The starting design is a nanobody that sits with its three binding loops against a DUF2795 domain-containing protein from Haloferacales. All structures and outcomes here are computed, and none has been checked by experiment.

Target sequence: MSERVKLSRVESTFERLDYPVTRDDAAAEFADVTLLLANGEANLGELVSELGSDAFHGPDELFDELQNVLPVEAVGEPGQSDGDA

Starting nanobody: QVQLQESGGGLVQAGGSLRLSCTTSGFTDRIKFMSWFRQAPGEEREFVGAIWLNVGYTYYADSVKGRFTISRDNAKNTFYLQMNSLKTEDTAVYYCAANGAVGVSIDNESQYDYWGQGTQVTVSS

Predicted complex (target, then binder):
Amino acid sequence: MSERVKLSRVESTFERLDYPVTRDDAAAEFADVTLLLANGEANLGELVSELGSDAFHGPDELFDELQNVLPVEAVGEPGQSDGDA
Amino acid sequence: QVQLQESGGGLVQAGGSLRLSCTTSGFTDRIKFMSWFRQAPGEEREFVGAIWLNVGYTYYADSVKGRFTISRDNAKNTFYLQMNSLKTEDTAVYYCAANGAVGVSIDNESQYDYWGQGTQVTVSS
Repeated sequence: MSERVKLSRVESTFERLDYPVTRDDAAAEFADVTLLLANGEANLGELVSELGSDAFHGPDELFDELQNVLPVEAVGEPGQSDGDA
Repeated sequence: QVQLQESGGGLVQAGGSLRLSCTTSGFTDRIKFMSWFRQAPGEEREFVGAIWLNVGYTYYADSVKGRFTISRDNAKNTFYLQMNSLKTEDTAVYYCAANGAVGVSIDNESQYDYWGQGTQVTVSS
């Protein structure tokens, strides 16, 4: 049932929002989306809820803020494979 | 004001299982990560695993991946380390730790502001 998205694809996934968008509305849109990270996964809506800004003006801004909260260990590296999706 | 207390340590045979608890008090929603570290005699303290509260992301050291699982009590006051397939090299004092910072290296002990006093786990052959 839930949608699964690789970190390498999440910025394009953010394009489906209508900007500007509030943090709460963005989080709600992704409540059933699982973000695939290095060595694990996370609820994307909950991640968006952890961001510092109250609103976002575009997919690139939302993506930049997401990357700012991710632990270094969760960010993509040589072990993330395009072929496995 | 924030306090952590580990429990559940003890003696267990190799191949066995043990569940450690970390009871928390004084926590606020500002606490973002909980982790487990361990220190064997004569060794540096090493990272075991971490959980990003609410978000659900977990990360484990390679030496324990697949054998250890971190989880949280539904009441939100207790964190667990489930240790399966224990080996003698798992013998150590185990510590729980917490921080409120995001965007940091979660396996680095210097990133954690709050620490418990530790519980001894001894795995006999």

Numbering runs sequentially along each chain, without an antibody scheme. In CDR1, K32 forms a salt bridge with target E50, and F33 rests on target P71. In CDR2, W52 and V55 lie against the target helix around L47, while Y57 and Y59 meet the target loop around N39. CDR3 follows the target from V69 to E73, largely through backbone hydrogen bonds. Each variant is made from, and compared with, the best design so far, called the incumbent.

Problem 1. What does Y57F/G103A, spanning CDR2 and CDR3, do?

Solution. Predicted affinity decreases sharply, and no reliable pose emerges. Y57F removes the hydroxyl from a residue that hydrogen-bonds to the backbone of target A38. G103A adds a methyl where the binder's backbone pairs with that of target V69. Either edit could be responsible.

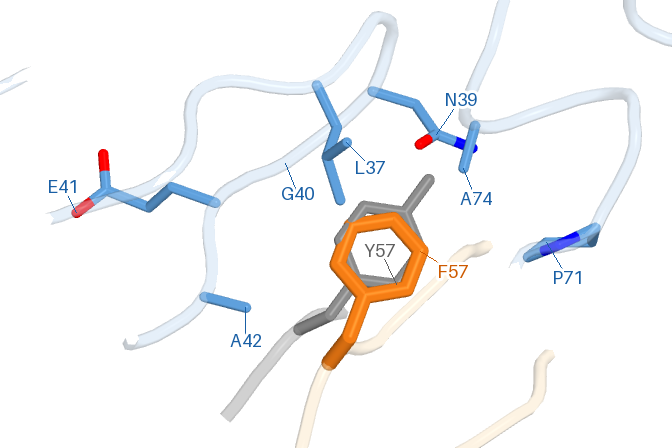
Y57F near target L37, G40 and A74, with the old side chain gray, the new one orange and target residues blue. Throughout, dashed lines are the polar contacts of just the one model drawn; only those that persist from model to model count as bonds in the text.

Problem 2. How does V102Y in CDR3 fare?

Solution. It is predicted to be very helpful and becomes the incumbent. Valine only touches target V69; tyrosine keeps that contact and hydrogen-bonds to target E50. Binder W52 also gains a bond to E50, and Y57 one to the backbone of target E73, while K32 loses its salt bridge. A ring tipped with a hydroxyl seems to suit this hydrophobic spot beside an acid.

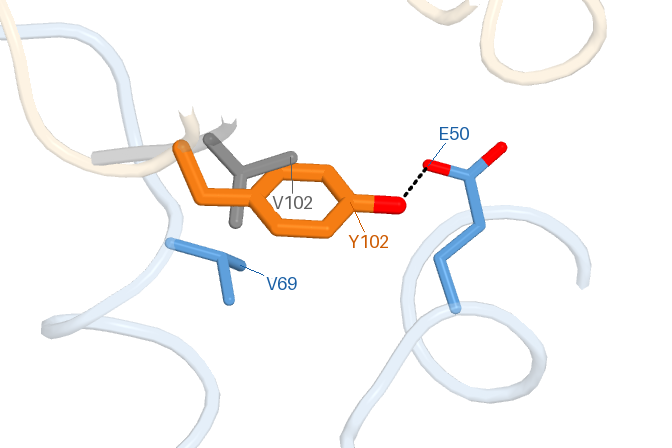
V102Y beside target E50 and V69.

Problem 3. What follows from T58K/Y59P in CDR2?

Solution. Predicted affinity increases, so both edits are carried forward. Position 58 only grazes the target before and after. Proline gives up most of Y59's contact with target N39 and E73, and Y57 loses its bond to E73, while framework K65 picks up a hydrogen bond to N39, also seen at the start. These contacts do not clearly explain the gain, and neither edit can be credited alone.

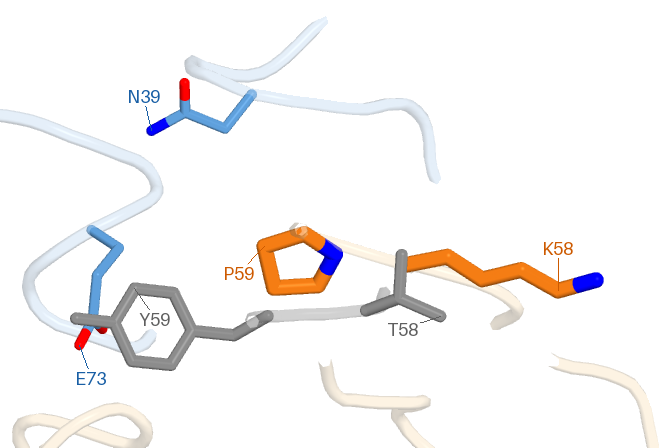
T58K/Y59P with target N39 and E73.

Problem 4. What is the effect of W52Y in CDR2?

Solution. The edit is predicted to be very harmful. Tryptophan spans target L47, V69, L70 and P71 and hydrogen-bonds to E50. Tyrosine covers only L47 and P71 and bonds to the backbone of V69, which loses its pairing with binder G103. The smaller ring probably fills the site less well, and the return of K32's salt bridge does not compensate.

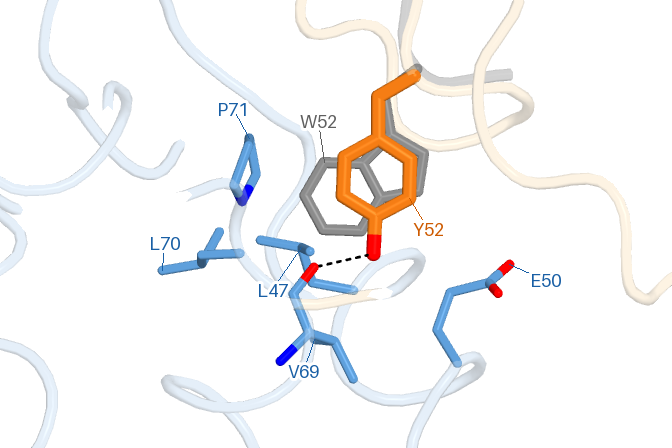
W52Y among target L47, E50, V69, L70 and P71.

Problem 5. How does Y57N/D107Y, in CDR2 and CDR3, compare?

Solution. Predicted affinity decreases greatly, leaving no dependable pose. Y57 lies across target L37, N39 to E41, P71 and A74, a surface asparagine is probably too small to cover. D107Y removes a negative charge near target E73 but adds bulk. This variant cannot separate the two effects.

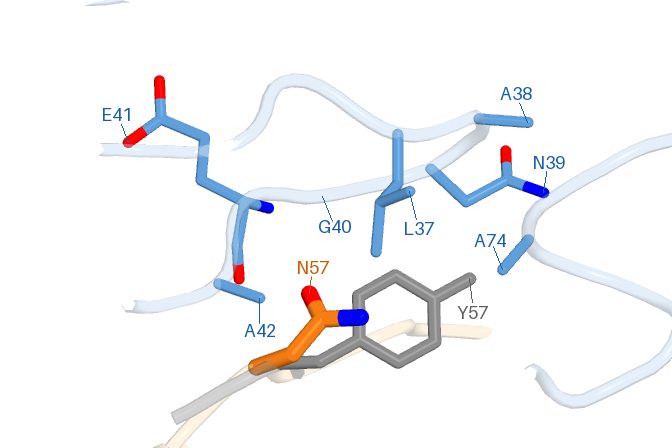
Y57N overlaid on the earlier pose, near target L37 to A42 and A74.

Problem 6. What happens with W52V/V104I, in the same two loops?

Solution. The pair is predicted to be very harmful, and the binder cannot be placed with confidence. Valine lacks both the broad ring of W52 and its donor for target E50. Binder V104 bonds to target V72 through the backbone, which isoleucine could also do, so W52V is the likelier cause, though it is not isolated.

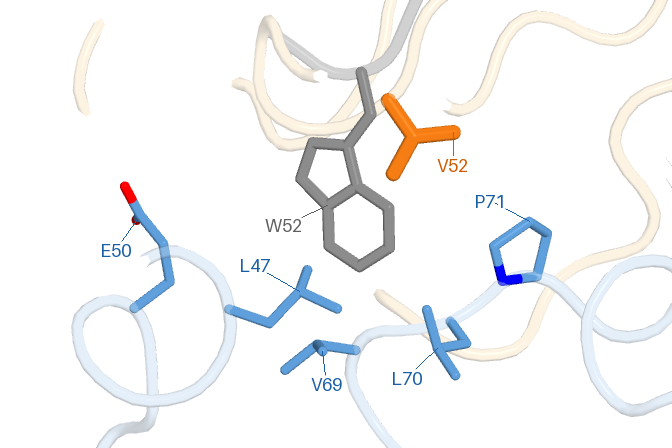
W52V with target L47, E50 and V69 to P71.

Problem 7. And W52M on its own?

Solution. There is a large decrease in predicted affinity. Methionine reaches target L47 and V69 but loses L70, P71 and the hydrogen bond to E50. Binder V55 also loses its backbone bond to target N43. Hydrophobicity alone appears insufficient here.

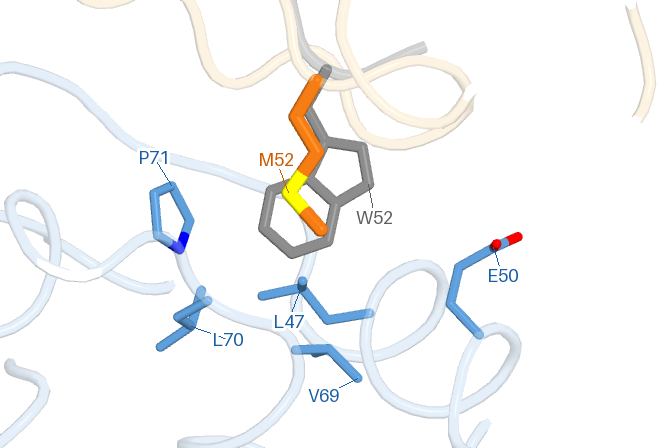
W52M among target L47, E50, V69, L70 and P71.

Problem 8. What does I106D in CDR3 do?

Solution. It is predicted to be very harmful, with no trustworthy pose. Isoleucine leans on target P71 while its backbone bonds to target E73. Aspartate would put a charge against the proline ring and near a glutamate, plausibly costing packing and adding repulsion.

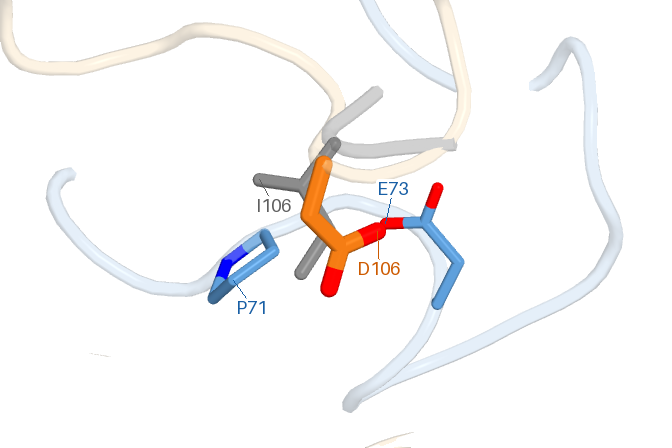
I106D overlaid on the earlier pose, beside target P71 and E73.

Problem 9. How does Y57I in CDR2 fare?

Solution. Predicted affinity decreases steeply, and the pose is unresolved. Isoleucine remains hydrophobic, but its branched shape probably cannot reproduce the flat ring's reach from target L37 to A74, and it has no hydroxyl to offer the backbone of target A38.

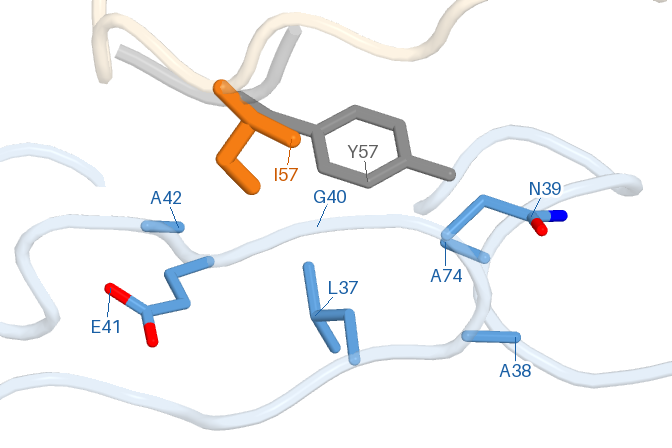
Y57I overlaid on the earlier pose, near target L37 to A42 and A74.

Problem 10. What comes of I106V in CDR3?

Solution. This edit is predicted to be harmful. Valine still touches target P71, keeps the backbone bond to target E73 and now rests against E73 too, but binder D107 loses its own backbone bond to that glutamate. The shorter side chain may let the loop settle differently.

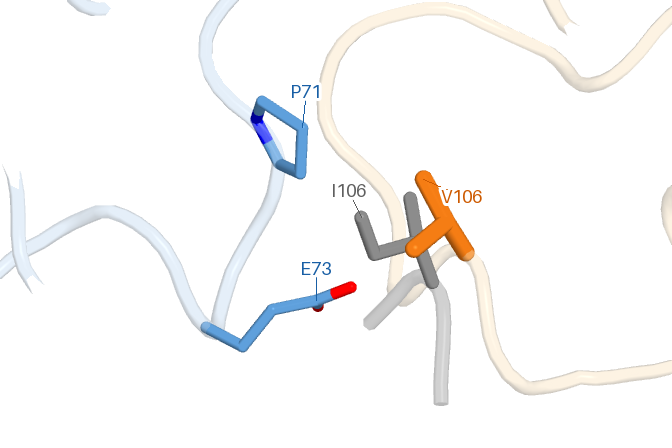
I106V beside target P71 and E73.

Problem 11. What does Y57N do by itself?

Solution. It is predicted to be very harmful and yields no reliable pose. Asparagine can form hydrogen bonds, but that apparently cannot replace the ring's broad contact with the target around L37 to E41. This edit alone could account for the outcome of Y57N/D107Y.

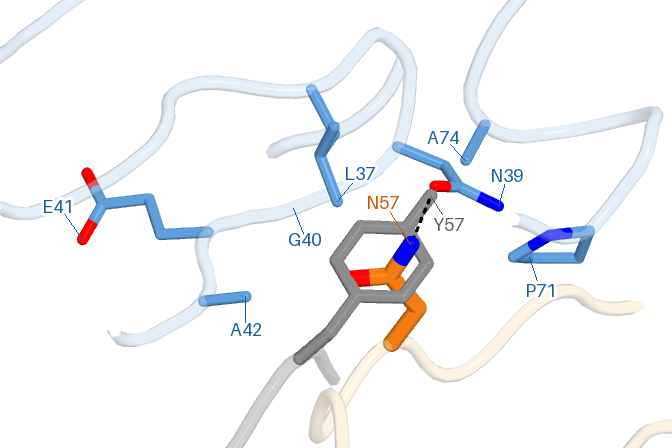
Y57N near target L37, N39, G40, P71 and A74.

Problem 12. How does Y57I/Y102P, in CDR2 and CDR3, compare?

Solution. Predicted affinity decreases sharply, with no convincing placement. Proline cannot make Y102's side-chain bond to target E50 and may distort the neighboring backbone. Since Y57I is already very harmful in the predictions, proline's share is unknown.

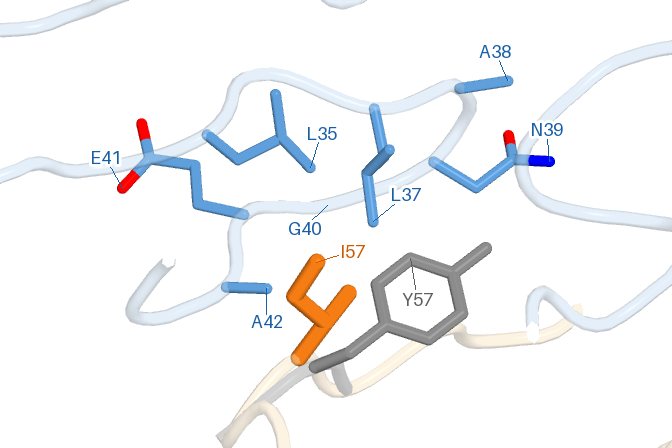
Y57I overlaid on the earlier pose, near target L35 and L37 to A42.

Problem 13. What is the effect of F33M in CDR1?

Solution. A large decrease in predicted affinity follows. Both side chains touch target P71, and binder I106 adds contact with target E73, but W52 loses its hydrogen bond to target E50. The rigid phenyl ring may help position the tryptophan in a way flexible methionine does not.

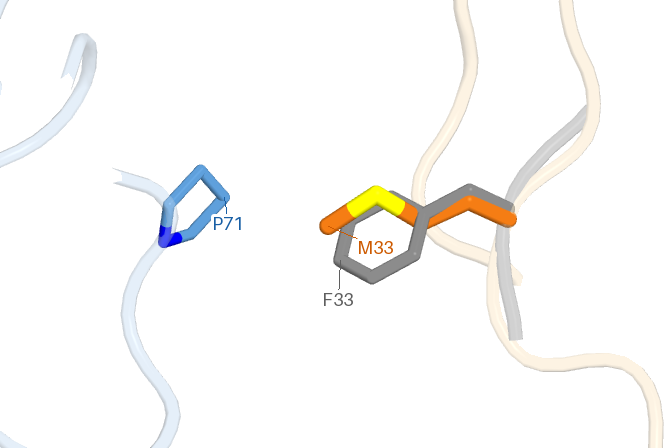
F33M beside target P71.

Problem 14. What happens with D107S in CDR3?

Solution. The edit is predicted to be helpful and joins the incumbent. Aspartate holds a negative charge close to target E73. Serine keeps the packing and backbone bond and adds another hydrogen bond to E73, probably turning repulsion into attraction. Binder Y57 also regains its bond to the E73 backbone, while K65 loses its bond to target N39.

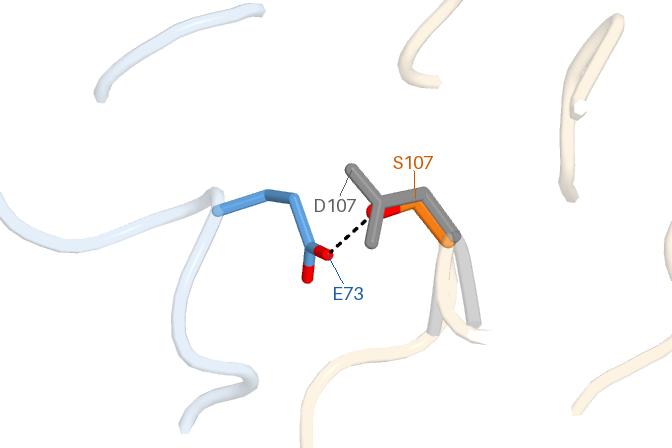
D107S beside target E73.

Problem 15. How does V55I in CDR2 fare?

Solution. Predicted affinity decreases. Isoleucine keeps valine's contacts with target A42, E46 and L47 and extends to E50, but loses the backbone bond to target N43. Binder W52 no longer bonds to E50, nor does Y102 rest against it, suggesting that the extra carbon crowds this glutamate.

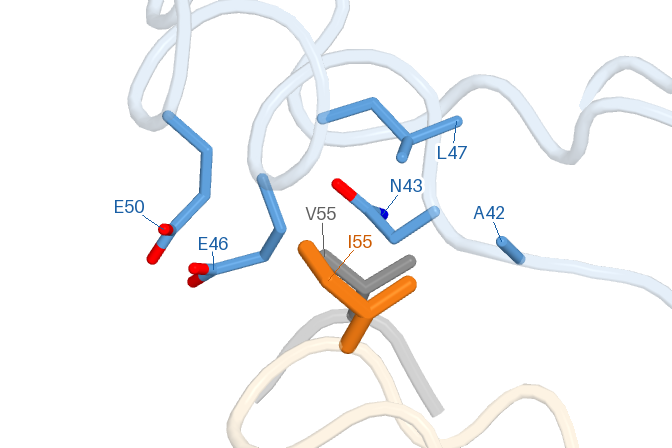
V55I among target A42, N43, E46, L47 and E50.

Problem 16. What does S105Y in CDR3 do?

Solution. It is predicted to be very harmful. Serine touches target V72 and hydrogen-bonds to E73; tyrosine touches both but loses the bond. Binder Y57 also loses its bonds to the backbone of target E73 and A74. The bulky ring may shift the binder, and new contacts at target N39 do not make up for it.

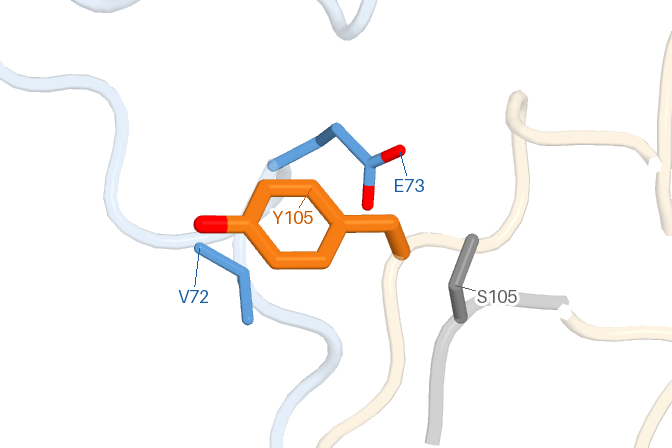
S105Y beside target V72 and E73.

The best design overall is V102Y/T58K/Y59P/D107S, with a confidently modelled interface and much higher predicted affinity than the start.

Final nanobody: QVQLQESGGGLVQAGGSLRLSCTTSGFTDRIKFMSWFRQAPGEEREFVGAIWLNVGYKPYADSVKGRFTISRDNAKNTFYLQMNSLKTEDTAVYYCAANGAYGVSISNESQYDYWGQGTQVTVSS

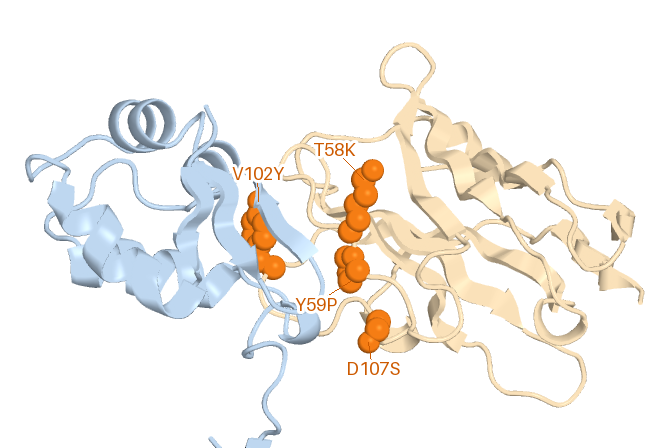
The final complex, with the target pale blue, the binder pale orange and side chains that differ from the start as orange spheres.

The predictions favor three aromatics that combine packing with hydrogen bonds: W52 between target L47 and P71, Y57 between target L37 and A74, and Y102 over target V69 and E50. Every tested replacement of W52 or Y57 is strongly disfavored. Around them, F33 and I106 supply hydrophobic contact with target P71, and the compact V55 fits against the target helix.

Along CDR3, the favored design keeps G103 and V104 paired with the target backbone and meets target E73 with small, neutral hydrogen-bond donors, S105 and S107. K58 and P59 are favored as a pair despite little direct contact. The predictions advise against acids near target E73, extra bulk at binder positions 55 and 105, a shorter side chain at 106, and trading the rings at 33, 52 or 57 for aliphatic chains.